The target is a DUF4157 domain-containing protein from Cupriavidus.

Target sequence: MKALRNPRCLLLESRWLVPRHFDGISLGPIVLLRPGVSAGLIAHELVHVRQFWRRPFTHGPRYLLSKAYRQACEVEAYRAQLEAAGRTPSRIANLARYLATKYRLDLDEETAARLLSAVSADDSPP

Starting nanobody (VHH), numbered sequentially rather than by an antibody scheme: QLQLVESGGGLVQPGGSLRLSCEASGSGFSIIFQAWYRQAPGKQRELVAWIASGLTPNYADSVKGRFTISRDNAKNTVYLQMNSLRPEDTAIYYCAAGAFYGGLFSFHWGKGTPVTVSS

Here is the predicted structure of the unmutated complex.
Amino acid sequence: MKALRNPRCLLLESRWLVPRHFDGISLGPIVLLRPGVSAGLIAHELVHVRQFWRRPFTHGPRYLLSKAYRQACEVEAYRAQLEAAGRTPSRIANLARYLATKYRLDLDEETAARLLSAVSADDSPP
Amino acid sequence: QLQLVESGGGLVQPGGSLRLSCEASGSGFSIIFQAWYRQAPGKQRELVAWIASGLTPNYADSVKGRFTISRDNAKNTVYLQMNSLRPEDTAIYYCAAGAFYGGLFSFHWGKGTPVTVSS
Repeated sequence: MKALRNPRCLLLESRWLVPRHFDGISLGPIVLLRPGVSAGLIAHELVHVRQFWRRPFTHGPRYLLSKAYRQACEVEAYRAQLEAAGRTPSRIANLARYLATKYRLDLDEETAARLLSAVSADDSPP
Repeated sequence: QLQLVESGGGLVQPGGSLRLSCEASGSGFSIIFQAWYRQAPGKQRELVAWIASGLTPNYADSVKGRFTISRDNAKNTVYLQMNSLRPEDTAIYYCAAGAFYGGLFSFHWGKGTPVTVSS
């Protein structure tokens, strides 16, 4: 198992700690990653760490109980994933499909693609 | 502000080598990972390689086996060793970092260093 410790988060790289349906998962300030994950996935999970620190006591309950909050969180995370991975039409389409289908949201793929096509100012290159 | 300063770019013949450097400086930032991106004229920016200290380095398929990313934690500097260069590697190479300032995670970008691979 490989690890990176930082004052704001702990990243753990292991074949065995990540549930079989995921390449990475965030648990508050802790990020579990399979070996070989992309920079996009790591960026995605670190945005969830950022969201945790904005509301450390309520982020979890808000994410589980509010579709609007969950959608905003995942849109933010996928935008960062696209910035780190590269914004291509095929990647936007694939992530939009995943966003629309895997999070129990009232969101169609076309609207998801428009949301993911917007660029986060905090993550944009010069 | 976290500052990223690239160096080591230039003109090189096909088959040649270059080593890019990126030094990070800035009070109050905790760097999580650093990366190299490139952008050729008329094309979208693409990720080349990334590294986080203690984790497995990762590469784009187009550069695997030719490029090596490494980090000197003491100097807060990331390197990209580029071997067996091809004309299609011609691009502006950007250093990037994912970092926290307090509880705020964000990306930071350098200004870029040009690399030209030409006969």

All structures and outcomes here are computed, so "help" and "hurt" describe a predicted interface and not a measured affinity.

## Candidate 1: Ser53Val

The starting nanobody is the first template, meaning the best design so far. Its Ser53, in CDR2, only grazes target Ala3 and Leu4. Putting valine there is expected to hurt, so the template stays.

The variant has no reliable bound structure to inspect. Valine trades a hydroxyl for a nonpolar side chain that branches next to the backbone, which may suit this loop poorly.

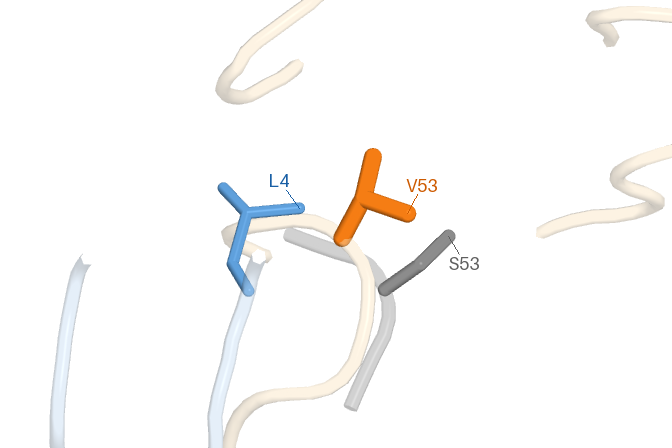
Ser53Val beside target Leu4, with the old side chain in gray, the new one in orange and the target in blue. Here and below, any dashes link polar atoms that lie close in one sampled model; the discussion ignores those that don't recur across predictions.

## Candidate 2: Ser30Gly + Leu55Pro

Binder Ser30 in CDR1 lightly contacts target Asn6 and Pro7, while Leu55 in CDR2 rests against the target's strand residues Lys2, Ala3 and Leu11. Together, the substitutions are expected to hurt, and neither is kept.

The complex cannot be modelled with confidence. Glycine could loosen CDR1, and proline could distort CDR2 while giving up leucine's reach, but their effects cannot be separated here.

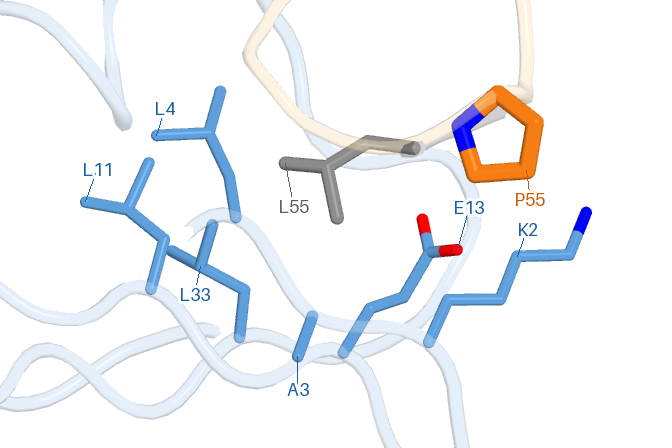
Leu55Pro laid onto the template's pose, among target Lys2, Ala3, Leu4, Leu11, Glu13 and Leu33.

## Candidate 3: Ser30Thr

This time binder Ser30, at the fringe of target Asn6 and Pro7, changes alone, keeping its hydroxyl and gaining a methyl group. That is expected to hurt, and serine remains.

No dependable pose emerges, and serine's faint contacts do not explain the loss.

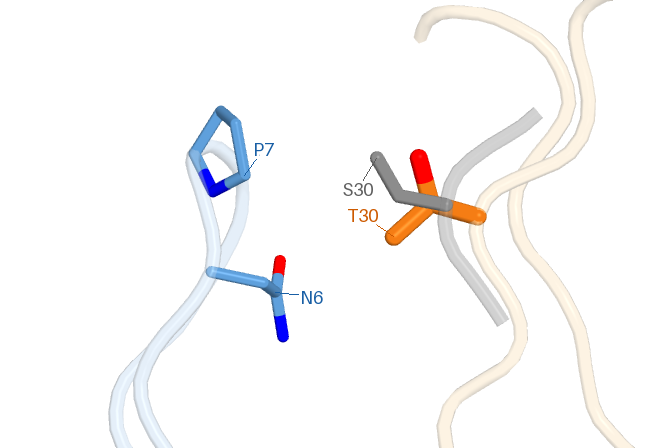
Ser30Thr next to target Asn6 and Pro7.

## Candidate 4: Phe107Val

In CDR3, Phe107 lies against target Ala43 and Ala84, both in helices, and against Asp123. Replacing it with valine is expected to hurt, so the ring stays.

The variant's placement is uncertain. Alanines protrude very little from a helix, so the binder probably has to supply the bulk that fills the space beside them, and valine offers much less than phenylalanine.

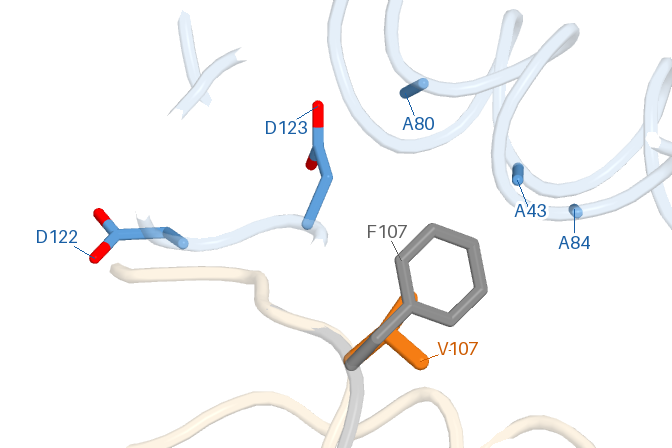
Phe107Val with target Ala43, Ala80, Ala84, Asp122 and Asp123.

## Candidate 5: Ile32Met

Ile32 in CDR1 touches both the target's strands, at Asn6, Cys9 and Leu11, and a helix, at Leu46. Methionine here is expected to hurt and is not adopted.

There is no trustworthy model of its contacts. Methionine is also hydrophobic, but longer and more flexible, so the site may prefer isoleucine's compact shape.

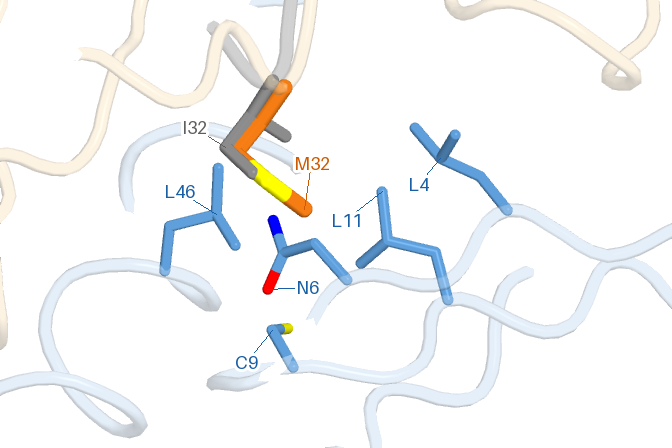
Ile32Met among target Leu4, Asn6, Cys9, Leu11 and Leu46.

## Candidate 6: Phe105Tyr

Phe105 in CDR3 sits against target Leu46 and Arg50, and its backbone hydrogen-bonds to Arg50. Adding a hydroxyl to the ring is expected to help a great deal, and this candidate becomes the template.

Tyr105 keeps those interactions and also reaches target Ala43 and Val47. Elsewhere, binder Phe107 gains contact with target Glu83, while binder Gln44 loses its hydrogen bond to the backbone of target Arg87. The hydroxyl has no modelled hydrogen-bond partner, so the likely benefit is fuller coverage of the helix face.

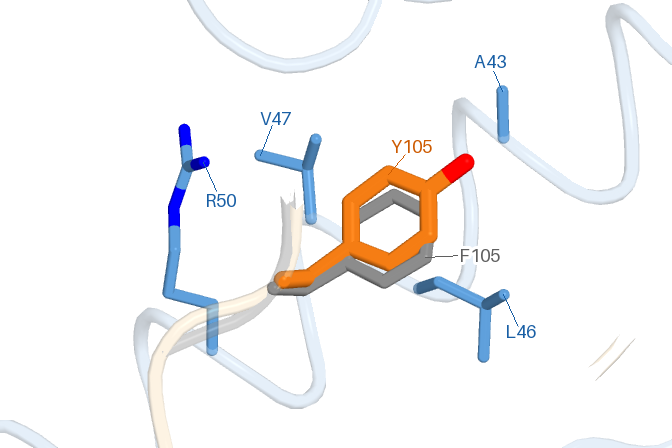
Phe105Tyr against target Ala43, Leu46, Val47 and Arg50.

## Candidate 7: Leu55Val

In the new template, binder Leu55 contacts target Lys2, Ala3, Leu11 and Glu13. Shortening it to valine is expected to hurt badly, so leucine is retained.

No convincing bound arrangement is found. Valine branches closer to the backbone and has a shorter reach, so it plausibly cannot cover the same patch of strand.

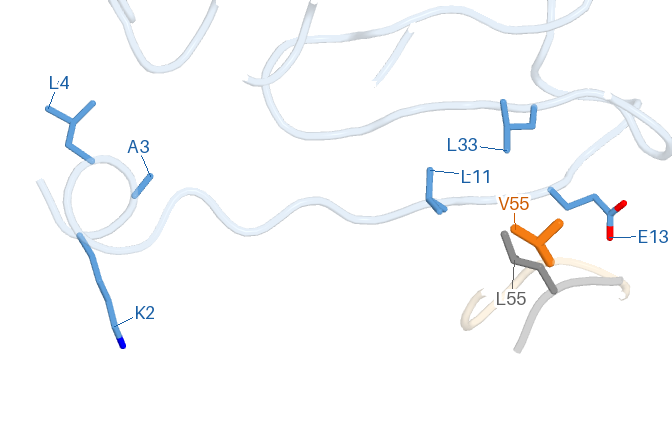
Leu55Val with target Lys2, Ala3, Leu4, Leu11, Glu13 and Leu33.

## Candidate 8: Leu55Ile + Gly103Asp

Binder Leu55, on that same strand patch, changes together with CDR3's Gly103, which only brushes target Arg8, Arg50 and Trp53. The pair is expected to hurt, leaving the template unchanged.

Ile55 holds on to target Leu11 and Glu13 but loses Lys2 and Ala3, and Asp103 meets target Trp53. Hydrogen bonds disappear from binder Ser30, Thr56 and Gly102 to target Asn6, Lys2 and Arg8, respectively, although binder Gln44 gains contact with target Thr88. Losses across all the CDRs suggest a shift in how the nanobody sits, which this candidate alone cannot assign to either substitution.

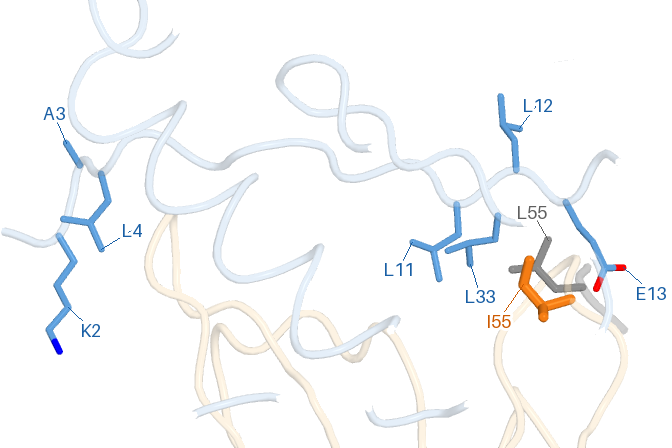
Leu55Ile amid target residues including Lys2, Ala3, Leu11 and Glu13.

## Candidate 9: Gly103Asp

Here binder Gly103, with its marginal contacts to target Arg8, Arg50 and Trp53, is the only residue changed. The substitution is expected to help, and it joins Tyr105 in the template.

Asp103 forms a salt bridge with target Arg8 and leans on Trp53. A carboxylate probably pays off because it complements this arginine-bearing surface. The comparison also points to Leu55Ile as the liability in candidate 8, where the salt bridge is absent.

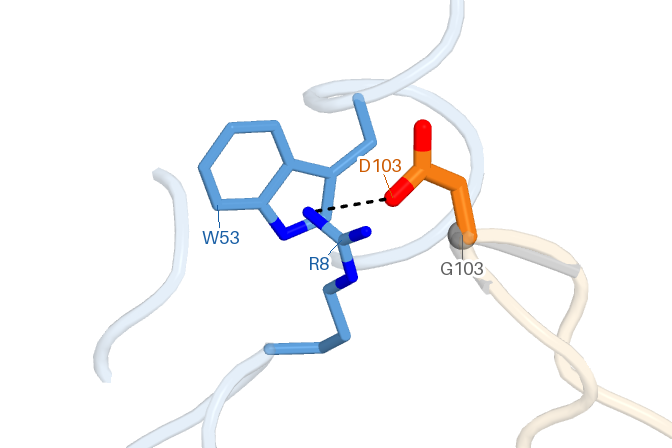
Gly103Asp beside target Arg8 and Trp53.

## Candidate 10: Phe107Leu

Binder Phe107 now rests on target Glu83 and Ala84. A change to leucine is expected to hurt, and the template keeps phenylalanine.

Leu107 touches the same residues, so the list of partners does not explain the result. Taken with Phe107Val, it suggests that a broad, flat ring covers this helix better than a smaller aliphatic group.

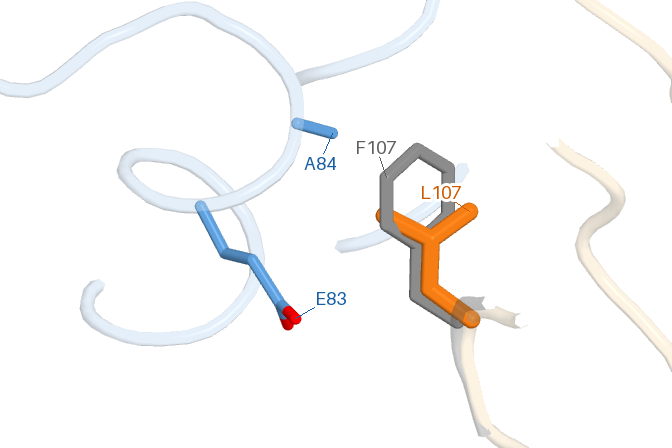
Phe107Leu against target Glu83 and Ala84.

## Candidate 11: Ser53Val

The substitution from candidate 1 returns on a template carrying Tyr105 and Asp103, where binder Ser53 still just skims target Ala3 and Leu4. It is expected to hurt severely and is set aside.

This time there is a pose, with Val53 nestled against target Leu4. An added hydrophobic contact is therefore no guarantee of improvement. The cost may lie in valine's branching or lost polarity, though the contacts do not show it.

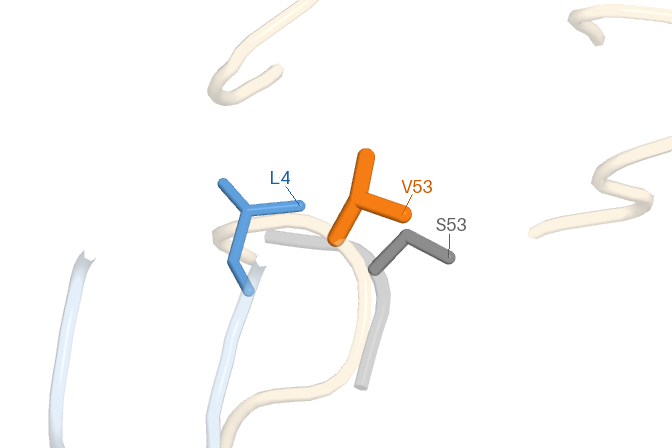
Ser53Val alongside target Leu4.

## Candidate 12: Thr56His

Thr56 in CDR2 hydrogen-bonds to target Lys2 and Glu13, and its backbone also bonds to Glu13. Histidine in its place is expected to hurt, so threonine stays.

His56 contacts both residues and retains a hydrogen bond to Glu13, but the bond to Lys2 and the backbone bond are gone. A small hydroxyl can donate and accept at close range, and the bulkier imidazole probably cannot reproduce that geometry.

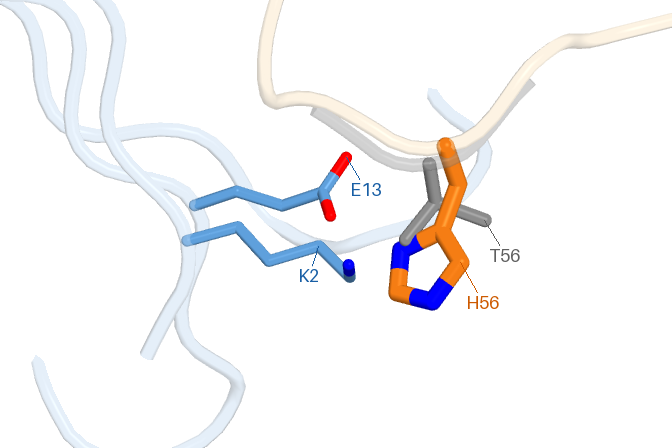
Thr56His with target Lys2 and Glu13.

## Candidate 13: Leu55Trp

This candidate puts a large indole where binder Leu55 meets target Lys2, Ala3, Leu11 and Glu13. It is expected to hurt a lot and is not carried forward.

The variant cannot be placed reliably, so crowding is only an inference. With valine, isoleucine and tryptophan all faring poorly, this position seems to need leucine's particular shape as well as its hydrophobicity.

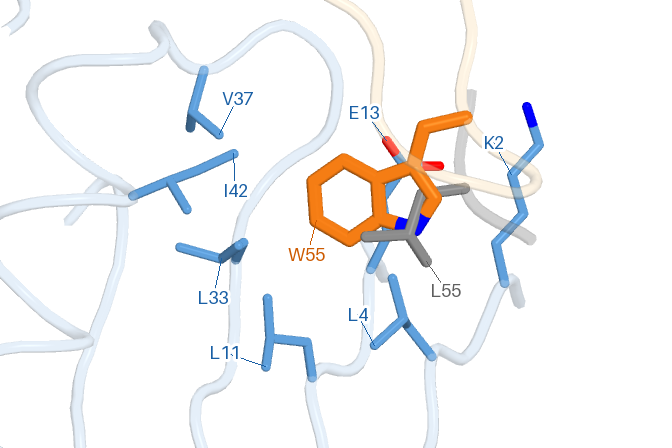
Leu55Trp among target Lys2, Leu4, Leu11, Glu13, Leu33, Val37 and Ile42.

## Candidate 14: Gly54Asp + Asp103Glu

Gly54 in CDR2 makes glancing contact with target Lys2 and Ala3, while binder Asp103 pairs with target Arg8 and touches Trp53. Changing both is expected to hurt considerably, and the template stands.

Asp54 hardly reaches target Lys2, and Glu103 keeps Trp53 but loses the salt bridge. Binder Ser53 gains contact with target Leu4, while binder Asn58 loses its packing against target Gly36. Glutamate's extra methylene may misplace the charge, or CDR2 may need glycine's backbone freedom. Either or both could be responsible.

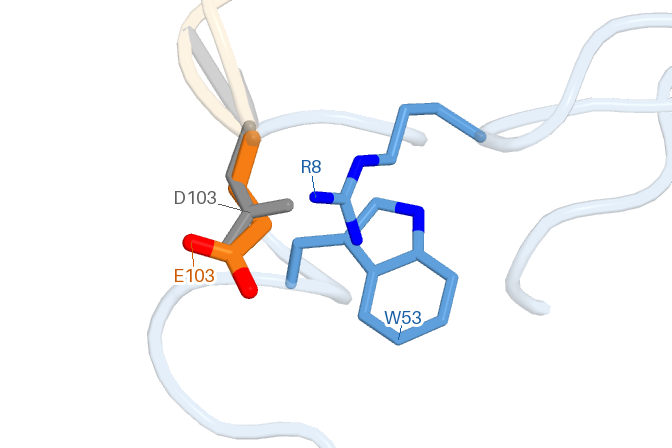
Asp103Glu near target Arg8 and Trp53.

## Candidate 15: Thr56Pro

Proline replaces binder Thr56, the hydrogen-bond partner of target Lys2 and Glu13. This is expected to hurt by a wide margin, so Thr56 is kept.

No clear binding mode is predicted, but the chemistry offers a likely reason. Proline has neither a hydroxyl nor a backbone NH to donate a hydrogen bond, and its ring restricts the loop's shape.

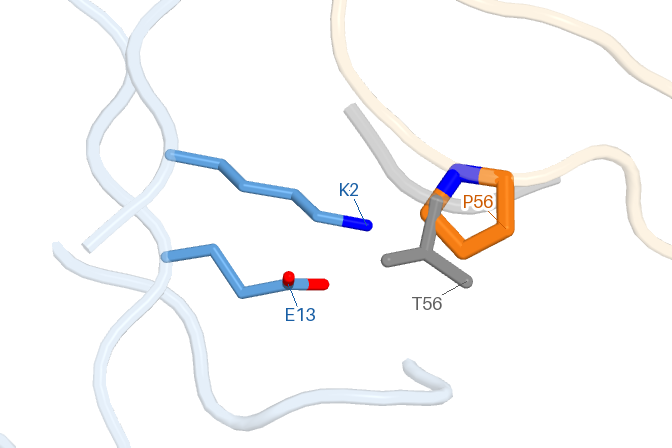
Thr56Pro beside target Lys2 and Glu13.

## Candidate 16: Tyr105Phe

Binder Tyr105 covers target Ala43, Leu46, Val47 and Arg50. Going back to phenylalanine, now with Asp103 present, is expected to hurt, and tyrosine remains.

Phe105 loses Val47 but keeps the other contacts, including the backbone bond to Arg50. Binder Leu55 picks up target Leu4 and binder Trp109 hydrogen-bonds to target Glu83, apparently without compensating. In both directions of this swap, the favored design is the one that reaches Val47.

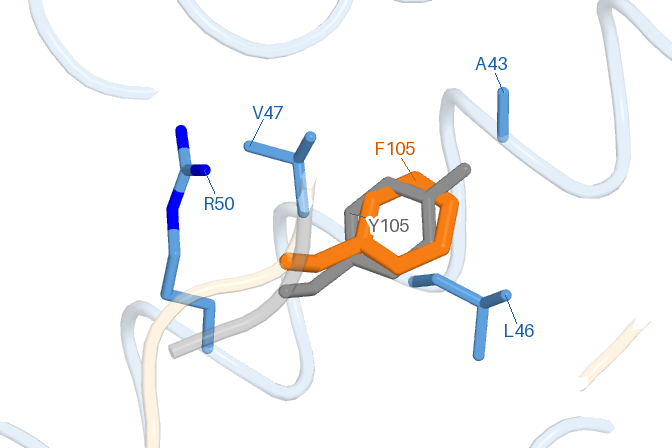
Tyr105Phe against target Ala43, Leu46, Val47 and Arg50.

## Candidate 17: Ser53Asp + Leu104Asp

Both binder residues are peripheral: Ser53 lies at the edge of target Ala3 and Leu4, and Leu104 in CDR3 scarcely meets target Arg50. The combination is expected to help greatly, and it becomes the template.

Asp104 forms a salt bridge with Arg50, while Asp53 stays as loosely engaged as serine. Binder Leu55 gains target Leu4 and gives up Glu13. The new charge pair is the most visible explanation, but neither substitution is tested alone, so the gain belongs to the two together.

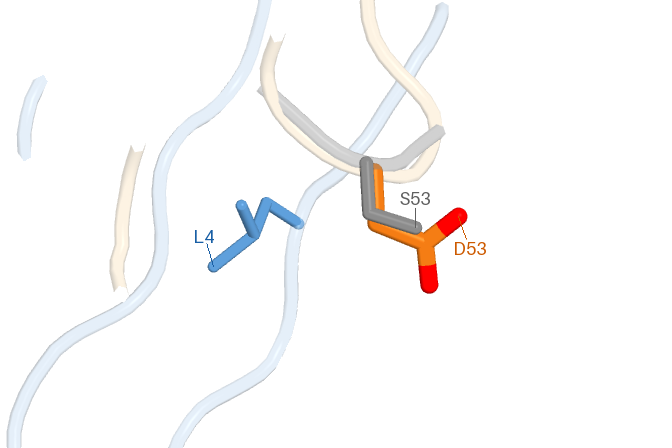
Ser53Asp next to target Leu4.

## What the predictions favor

The best design overall is candidate 17, which carries Ser53Asp + Gly103Asp + Leu104Asp + Phe105Tyr. Its interface is confidently modelled and predicted to be far better than the starting one.

Final sequence: QLQLVESGGGLVQPGGSLRLSCEASGSGFSIIFQAWYRQAPGKQRELVAWIADGLTPNYADSVKGRFTISRDNAKNTVYLQMNSLRPEDTAIYYCAAGAFYGDDYSFHWGKGTPVTVSS

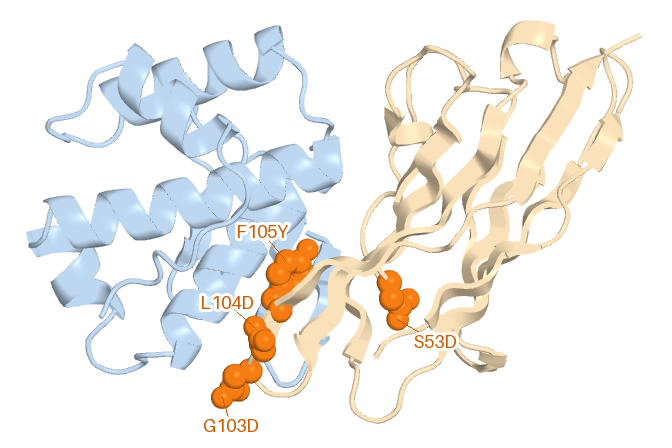
The whole final complex, with the target in pale blue, the binder in pale orange and the side chains that differ from the start as orange spheres.

In CDR3, the predictions favor acidic side chains beside aromatic ones. Binder Asp103 and Asp104 pair with target Arg8 and Arg50, though only Asp103 is shown to help on its own. Tyr105 is preferred over phenylalanine along the target helix from Ala43 to Arg50, and Phe107 over smaller aliphatic residues near target Glu83 and Ala84.

Against the target's strands, they favor closely fitted shapes: isoleucine at binder position 32, leucine at 55, and threonine at 56 for its hydrogen bonds to target Lys2 and Glu13. Binder Phe33, Trp50 and Phe100 add aromatic packing, and framework Tyr37 bonds to the backbone of target Ala84, but no candidate varies these positions.

The predictions argue against reshaping binder Ile32 or Leu55, disturbing Thr56's hydrogen bonds, shrinking Phe107, and placing threonine at 30 or valine at 53. Negative charge is not favored indiscriminately either, as Gly54Asp + Asp103Glu shows. It looks most useful where the carboxylate can reach a target arginine.